# Reading side-chain replacements in a minibinder against restriction endonuclease subunit S

The target is restriction endonuclease subunit S from the Terrabacteria group, possibly a single domain of it: MTWQQRKLGDLASFSKGSGYSKKDLTSEGIPVILYGRLYTGYETIIKSIDTFSQKEKSSVYSTGRDVIVPASGETAEDIARASVVSKKGVALGSDLNIITPTKNIDPTFLALNISNGTPHKEMAKRAQGKSIVHLHNADLVQIMLKYPSLREQKKVSQQFEKLDALITLHQHKIDNLKLLKRALLQKMFV

The starting binder has 64 residues: MFDDIKDLLAASSIDRDEGFDAIDRGFDYLIKKSKENPGDSGVEAEVLEEAEIVMRLMEKLFDQ

The two are predicted to dock like this:
């Protein structure tokens, strides 16, 4: 398998969330994602948003291809996680690092890479702080990403999505599949 | 249904598109089988065993 390797800084644009915090949330309004969403009910792809705000604030809005990483967390291991925001126009709140990959990088493939393989371990090493750890875009740009063709990235992403669906259907007898999934992810994202 | 996956597992090398397609068909079949037989422990055991076979094809394809 012939995979390329490049710095993430060469493969994506980077920004930071802004404007909205927990105090701004209301029962309806524009959809908003805050960094805590990545710690509660973690998903590789956030397809539906159940947090909103009626307050009008200047923010950064999702493009439909954004990969978000929390900028703060309790442990280095937990902060190194990523989710795709597949819906366009979602307000991305404070304490989110926002990675928007080039057209040659599939956002789901990137999120799987960051959350699981060598990039996960590299990001955890770069996380700073004792009581509250932080991870910044300056750290993220230095991470090395290995990747195949875009066509193959999309196939891999689709296969792990289907595997996750199967795991969900069989929640009570899933230990063996989870172990195999972890092994496949570690092999794929070296 | 799984004869094509087993044939690919036995092969010395796999065409990548053929491999990806077989994996996708395998998972689609297993998801459908699971949804059509909720709560059936015998079907569930079959699905989990068959999922491991699909995942071994994934592993072989990734190692190429």
């Amino acid at each position: 398998m012939t995979w390329q390797q490049r710095k993430l800084g060469d493969l994506a644009s980077f920004s930071k969330g802004s404007g909205y915090s927990k105090k701004d949330l209301t029962s309806e309004g524009i959809p908003v994602i805050l960094y805590g969403r990545l710690y509660t009910g973690y998903e590789t792809i956030i397809k539906s948003i159940d947090t909103f705000s009626q307050k009008e604030k200047s923010s950064v809005y999702s493009t439909g291809r954004d990969v978000i990483v929390p900028a703060s967390g309790e442990t280095a291991e937990d902060i190194a996680r990523a989710s795709v925001v597949s819906k366009k126009g979602v307000a991305l709140g404070s304490d989110l690092n926002i990675i928007t990959p080039t057209k040659n990088i599939d956002p789901t493939f990137l999120a799987l890479n960051i959350s699981n393989g060598t990039p996960h371990k590299e990001m955890a090493k770069r996380a700073q702080g004792k009581s509250i750890v932080h991870l910044h875009n300056a750290d993220l740009v230095q991470i090395m990403l290995k990747y195949p063709s875009l066509r193959e990235q999309k196939k891999v992403s689709q296969q792990f999505e289907k595997l996750d669906a199967l795991i969900t259907l069989h929640q009570h007898k899933i230990d063996n599949l989870k172990l195999l999934k972890r092994a496949l992810l570690q092999k794929m994202f070296v | 249904m799984f004869d094509d996956i087993k044939d690919l597992l036995a092969a010395s090398s796999i065409d990548r598109d053929e491999g990806f397609d077989a994996i996708d068909r395998g998972f689609d079949y297993l998801i459908k089988k699971s949804k059509e037989n909720p709560g059936d422990s015998g079907v569930e055991a079959e699905v989990l065993e068959e999922a491991e076979i699909v995942m071994r094809l994934m592993e072989k394809l990734f190692d190429q």

The site is a largely helical stretch of the target from R151 to M188, together with M1. It mixes hydrophobic residues, such as F160, L163, L166 and L184, with charged ones, such as K162 and K187. The binder meets it with helices 2 and 3.

Every structure and binding change here comes from a computational model that assesses predicted interfaces, and none is measured. Each candidate is built from and compared with the parent, the best design up to that point.

## D24→N + S34→Y

For the D24→N + S34→Y variant, predicted binding to the target deteriorates. In the parent, binder D24 forms salt bridges with target K155 and K162, and S34 hydrogen-bonds to target H170. Asparagine removes the charge and tyrosine adds bulk. Either could matter, but the candidate's placement is too uncertain to tell.

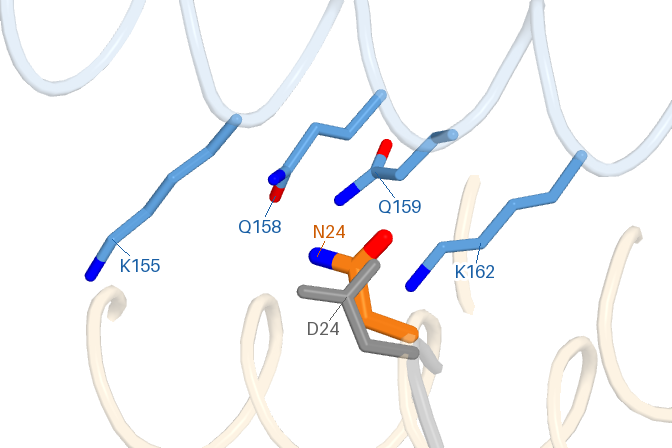
The binder's D24→N replacement is shown with target K155, Q158, Q159 and K162; in close-ups, the old side chain is gray, the new one orange and target residues blue. The close-ups each come from a single predicted structure, whose polar contacts are dashed; the description keeps to bonds found in a majority of the models.

## K35→R + E44→L

The expected effect of K35→R + E44→L on affinity is detrimental. Binder K35 rests against target L169, while E44 hydrogen-bonds to target H170 and H172 and pairs with K173. Arginine keeps the charge at 35, whereas leucine can make none of those polar bonds. No reliable complex emerges to confirm this explanation.

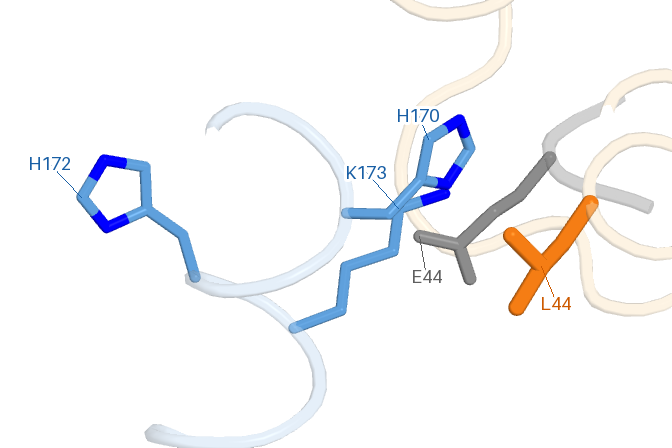
E44→L is shown with target H170, H172 and K173.

## F20→S + E52→R

Judged against the parent, the F20→S + E52→R variant's modelled hold on the target is far looser. Binder F20 lies across target E152, K155 and Q159, a surface that serine is probably too small to cover. E52 hydrogen-bonds to target N176 and touches L180. The new contacts cannot be established.

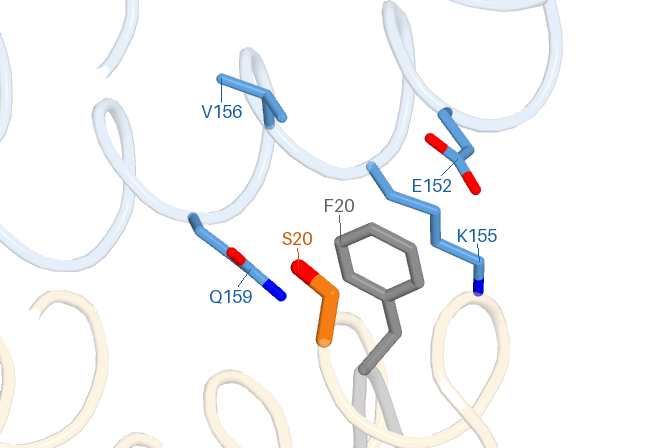
F20→S is shown with target E152, K155, V156 and Q159, with the variant laid onto the parent's pose.

## D28→T + M55→H + E59→K

According to the prediction, D28→T + M55→H + E59→K makes the binder much worse at holding the target. The replacements remove the acidic partners of target K162 and K187. They also put a polar ring where binder M55 nestles among target L163, L180, K181 and L184. All are plausible costs, though the model cannot settle on a bound arrangement.

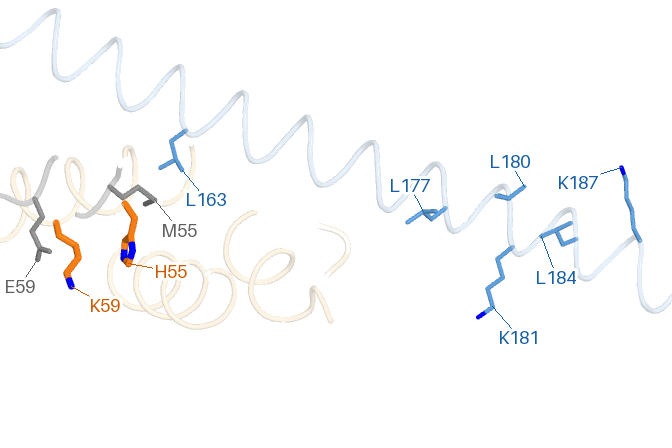
M55→H and E59→K are shown with target L163, L177, L180, K181, L184 and K187.

## E44→Q + E59→Y

Predicted binding after E44→Q + E59→Y is, tentatively, reduced. The binder's two glutamates form salt bridges with target K173 and K187, respectively. Glutamine and tyrosine can hydrogen-bond but carry no charge, which may explain the decline. Where they would sit remains unresolved.

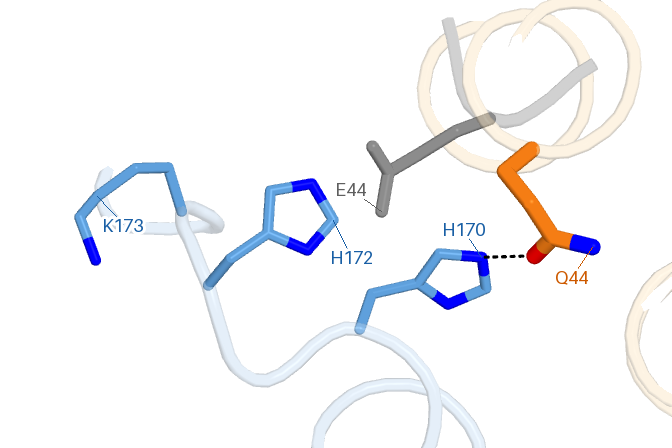
E44→Q is shown with target H170, H172 and K173.

## A51→T + E52→K

For the A51→T + E52→K variant, the model suggests that binding improves. Binder T51 keeps alanine's contact with target L177 using a larger side chain. K52 gives up the hydrogen bond to target N176 but stays against L180, so that bond appears dispensable. Elsewhere, binder F27 gains target Q159, and F62 gains W3 and K187. Both replacements pass into the new parent.

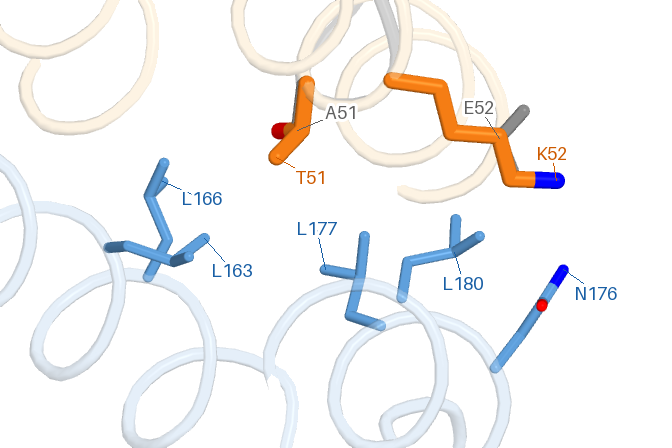
E52→K and A51→T are shown with target L163, L166, N176, L177 and L180.

## D17→L + D24→T + M58→F

The computed effect of D17→L + D24→T + M58→F on affinity is unfavorable. Binder L17 still touches target R151 but loses the salt bridge. T24 trades a salt bridge with target K162 for hydrogen bonds to Q158 and Q159. F58 adds target Q159 and M188 to methionine's F160 and L184. The lost charge pairs may outweigh this wider coverage, even though binder D21 now pairs with target K155.

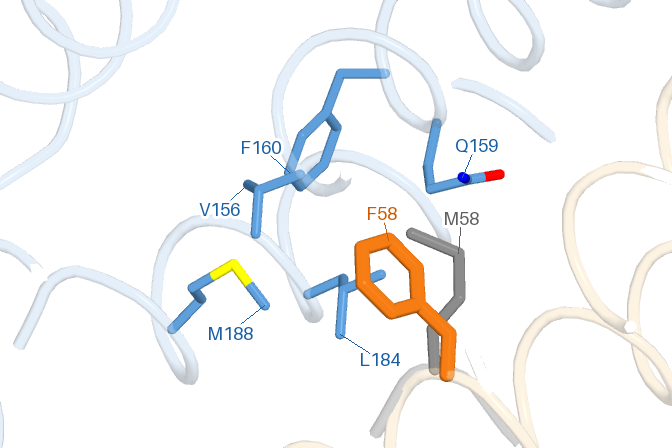
M58→F is shown with target V156, Q159, F160, L184 and M188.

## F20→K + E44→I

Relative to the parent, the F20→K + E44→I variant's predicted grip is much looser. Binder position 20 exchanges an aromatic ring for a positive charge near target K155, and position 44 loses its polar bonds to target H170, H172 and K173. No trustworthy pose results. This second steep fall involving F20 suggests that the ring matters, although neither candidate isolates it.

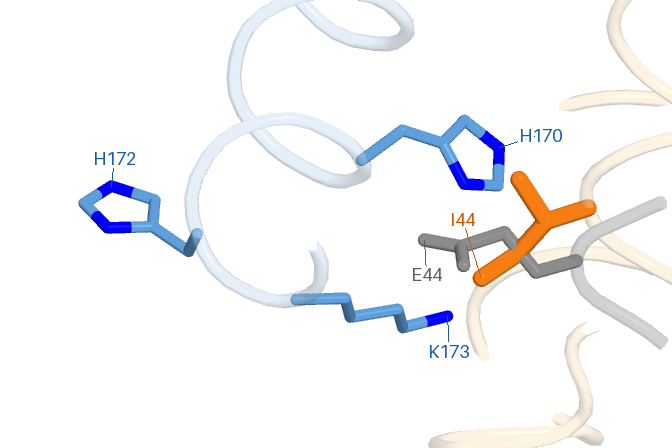
E44→I is shown with target H170, H172 and K173.

## S12→P + R16→E

In the prediction, S12→P + R16→E makes the binder better at holding the target. Binder position 12 lies in a loop and has no consistent target contact before or after, though proline may stiffen that loop. E16 exchanges a salt bridge with target E152 for a hydrogen bond to the backbone of target M1. It also puts a like charge beside E152, so the contacts do not fully explain the gain. Both replacements are carried forward.

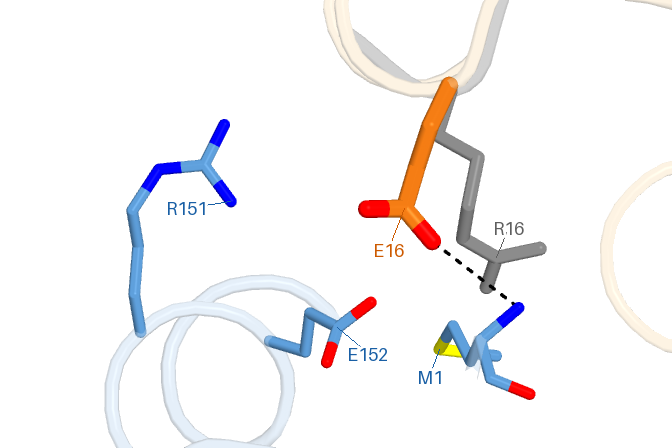
R16→E is shown with target M1, R151 and E152.

## M55→N + E59→D

After M55→N + E59→D, computed binding is provisionally reduced. Binder M55 reaches target L163 and L180, whereas the shorter, polar N55 only grazes L163. D59 retains the negative charge but loses the salt bridge to target K187. Reach seems to matter at these positions.

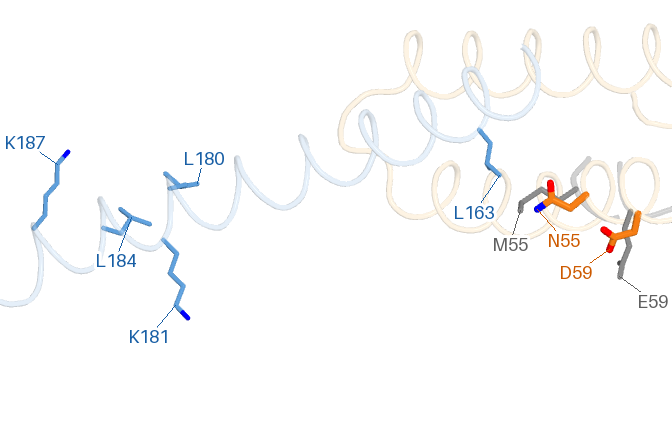
M55→N and E59→D are shown with target L163, L180, K181, L184 and K187.

## E44→Q + M55→I

For the E44→Q + M55→I variant, modelled binding probably weakens. In this parent, binder E44 merely touches target H170, and Q44 shifts to K173. I55 keeps target L163 but loses L180. Isoleucine is hydrophobic too, so the inference is that methionine's long, unbranched shape helps it span these leucines.

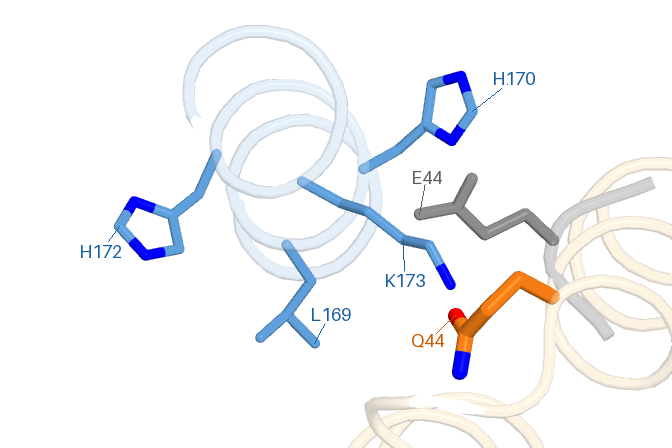
E44→Q is shown with target L169, H170, H172 and K173.

## D24→G + A45→K + M58→F

The expected effect of D24→G + A45→K + M58→F on affinity is beneficial. Binder G24 gives up the salt bridge to target K162, and its backbone hydrogen-bonds to Q159. Position 45 has no lasting target contact in either form. F58 extends from target F160 and L184 to V156, Q159 and M188, a mostly hydrophobic patch suited to a broad ring.

All three replacements enter the parent. M58→F has now appeared in both a losing and a winning candidate, so the accompanying replacements clearly count.

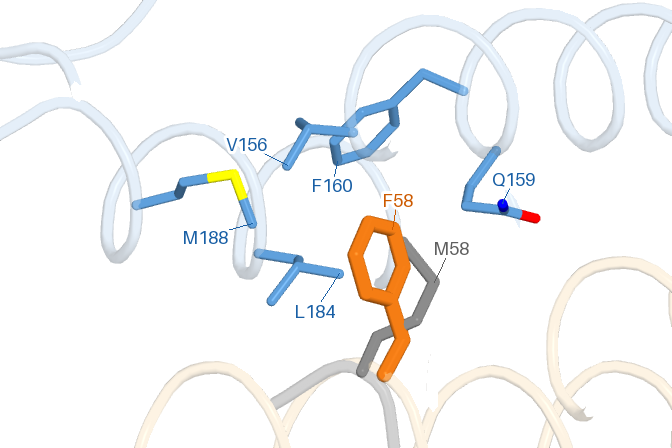
M58→F is shown with target V156, Q159, F160, L184 and M188.

## I31→V + E44→Y

Compared with the parent, the I31→V + E44→Y variant's computed hold is far weaker. Binder I31 touches target K162, A165 and L166, while the smaller V31 touches L166 and L169. Y44 keeps target H170, adds K173 and L177, and hydrogen-bonds to the K173 backbone. Meanwhile, binder F27 loses target L166 and D63 loses its salt bridge to K187. Extra contacts at one position do not guarantee a better interface.

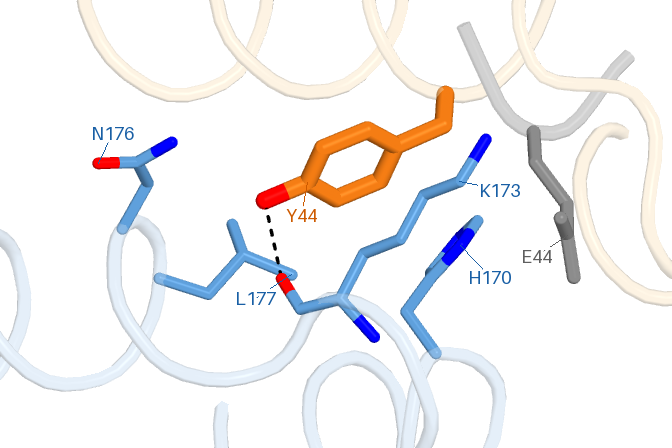
E44→Y is shown with target H170, K173, N176 and L177.

## I31→V + S34→N + E59→D

The model predicts that I31→V + S34→N + E59→D leaves the binder much worse at holding the target. Valine shortens the side chain facing target K162, A165 and L166. Asparagine enlarges the one bonded to target H170, and aspartate shortens the partner of K187. Small changes in length may add up, but the candidate has no dependable pose in which to check this.

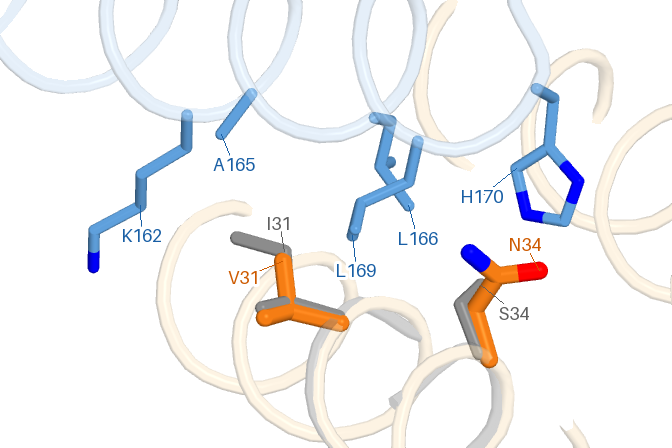
S34→N and I31→V are shown with target K162, A165, L166, L169 and H170, with the variant laid onto the parent's pose.

## D17→S + I31→D

Predicted binding after D17→S + I31→D is greatly reduced. Serine cannot keep binder D17's salt bridge with target R151. Aspartate at 31 brings a charge toward target A165 and L166, where shedding water would probably be costly. The new geometry is uncertain.

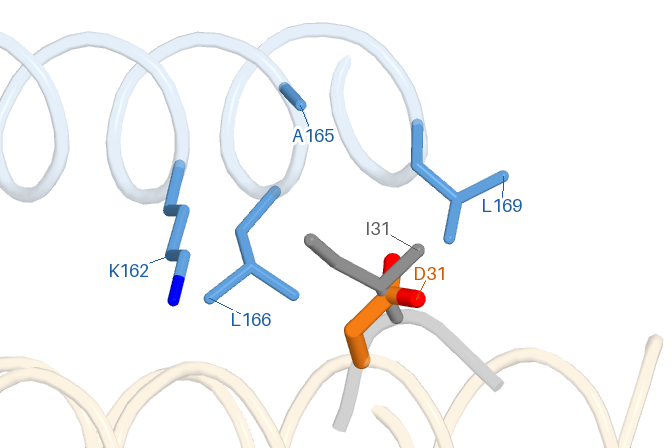
I31→D is shown with target K162, A165, L166 and L169.

## K52→Y + F62→W

For the K52→Y + F62→W variant, binding is expected to deteriorate. Binder K52 lies along target L180, which Y52 hardly reaches. W62 keeps target W3 and M188, adds M1, F109 and V156, and hydrogen-bonds to the M188 backbone. It loses target K187, however, as does binder D63. The larger rings may unsettle the surrounding fit.

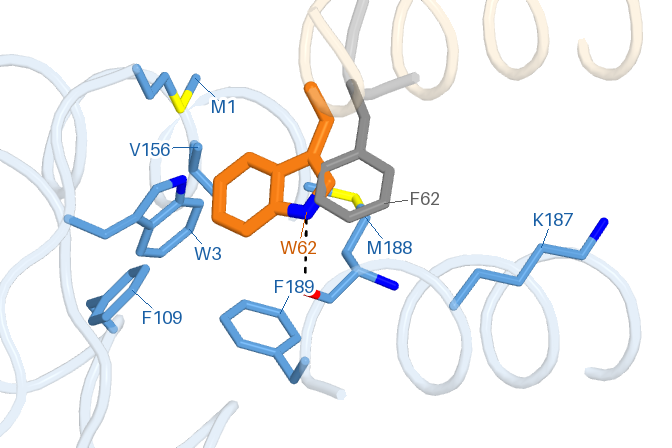
F62→W is shown with target M1, W3, F109, V156, K187, M188 and F189.

## E44→R + D63→S

The modelled effect of E44→R + D63→S on affinity is favorable. Binder R44 keeps target H170 and adds I174, despite a like charge near K173. S63 gives up the salt bridge to target K187. Elsewhere, binder I31 gains target L169 and V47 gains L166, though other contacts lapse. The electrostatics look worse, so the contacts leave this gain partly unexplained. Both replacements are kept.

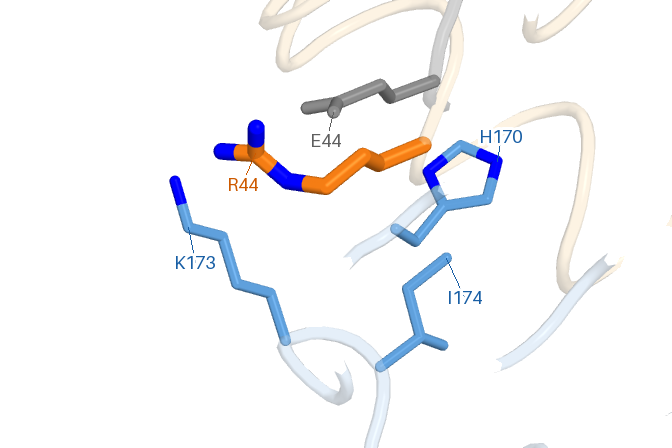
E44→R is shown with target H170, K173 and I174.

## G24→V + F27→Q + L48→I

Set against the parent, the G24→V + F27→Q + L48→I variant's predicted hold is far looser. Valine may crowd the spot where the binder backbone meets target Q159. Glutamine removes the ring lying over target Q159, K162 and L163, and isoleucine reshapes the side chain facing I174 and N176. The model cannot place this candidate with confidence, so the cause stays open.

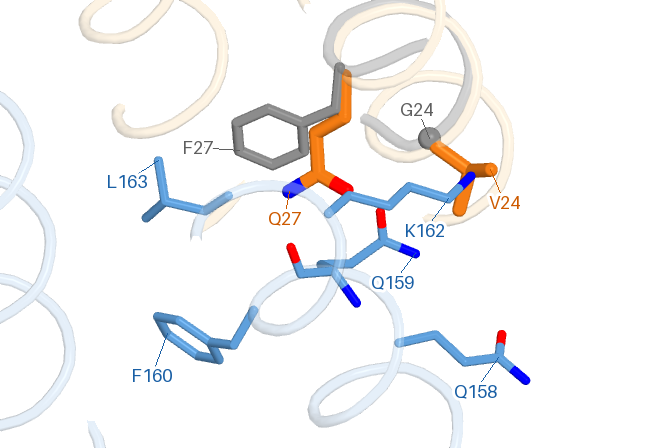
F27→Q and G24→V are shown with target Q158, Q159, F160, K162 and L163, with the variant laid onto the parent's pose.

## The resulting design

The best design overall carries S12→P + R16→E + D24→G + E44→R + A45→K + A51→T + E52→K + M58→F + D63→S. It is predicted to bind far better than the start, with a confidently modelled interface.

Its sequence is: MFDDIKDLLAAPSIDEDEGFDAIGRGFDYLIKKSKENPGDSGVRKEVLEETKIVMRLFEKLFSQ

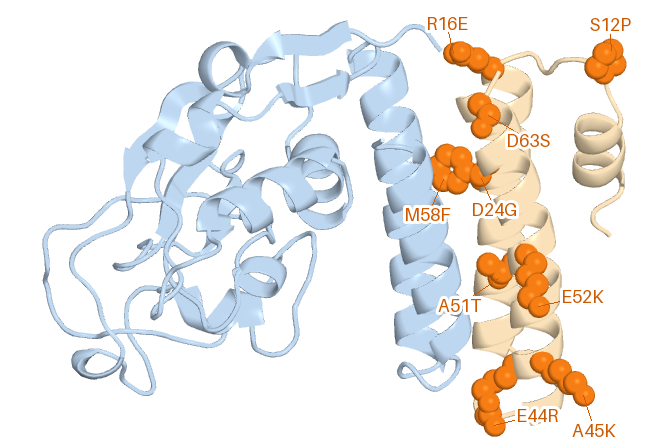
The whole final complex is shown with the target pale blue, the binder pale orange and the side chains that differ from the start as orange spheres.

## What this target asks of a binder

Every candidate combines replacements, so preferences at single positions are inferences. The predictions favor a hydrophobic strip along both binder helices. On helix 2, aromatic F20 covers target K155 and V156, aromatic F27 covers Q159, K162 and L163, and I31 reaches K162, L166 and L169. On helix 3, long, flexible M55 spans target L163, L180 and L184, while F58 and F62 cover the patch around F160, L184 and M188.

Around this strip, the predictions favor acids at binder 17, 28 and 59 for target R151, K162 and K187, with glutamate's full length at 59. Small residues suit binder 24, where glycine's backbone bonds to target Q159, and 34, where serine bonds to H170. Arginine at 44, threonine at 51 and lysine at 52 fit beside target I174, L177 and L180, respectively. The starting salt bridges from binder 16, 24, 44 and 63 appear expendable.

The predictions argue against polar or shorter side chains at binder 20, 27, 31 and 55, against enlarging 34, and against losing the acids at 17 and 59. Bulk added for more contact, such as tyrosine at 44 or tryptophan at 62, also appears only in candidates predicted to bind less well.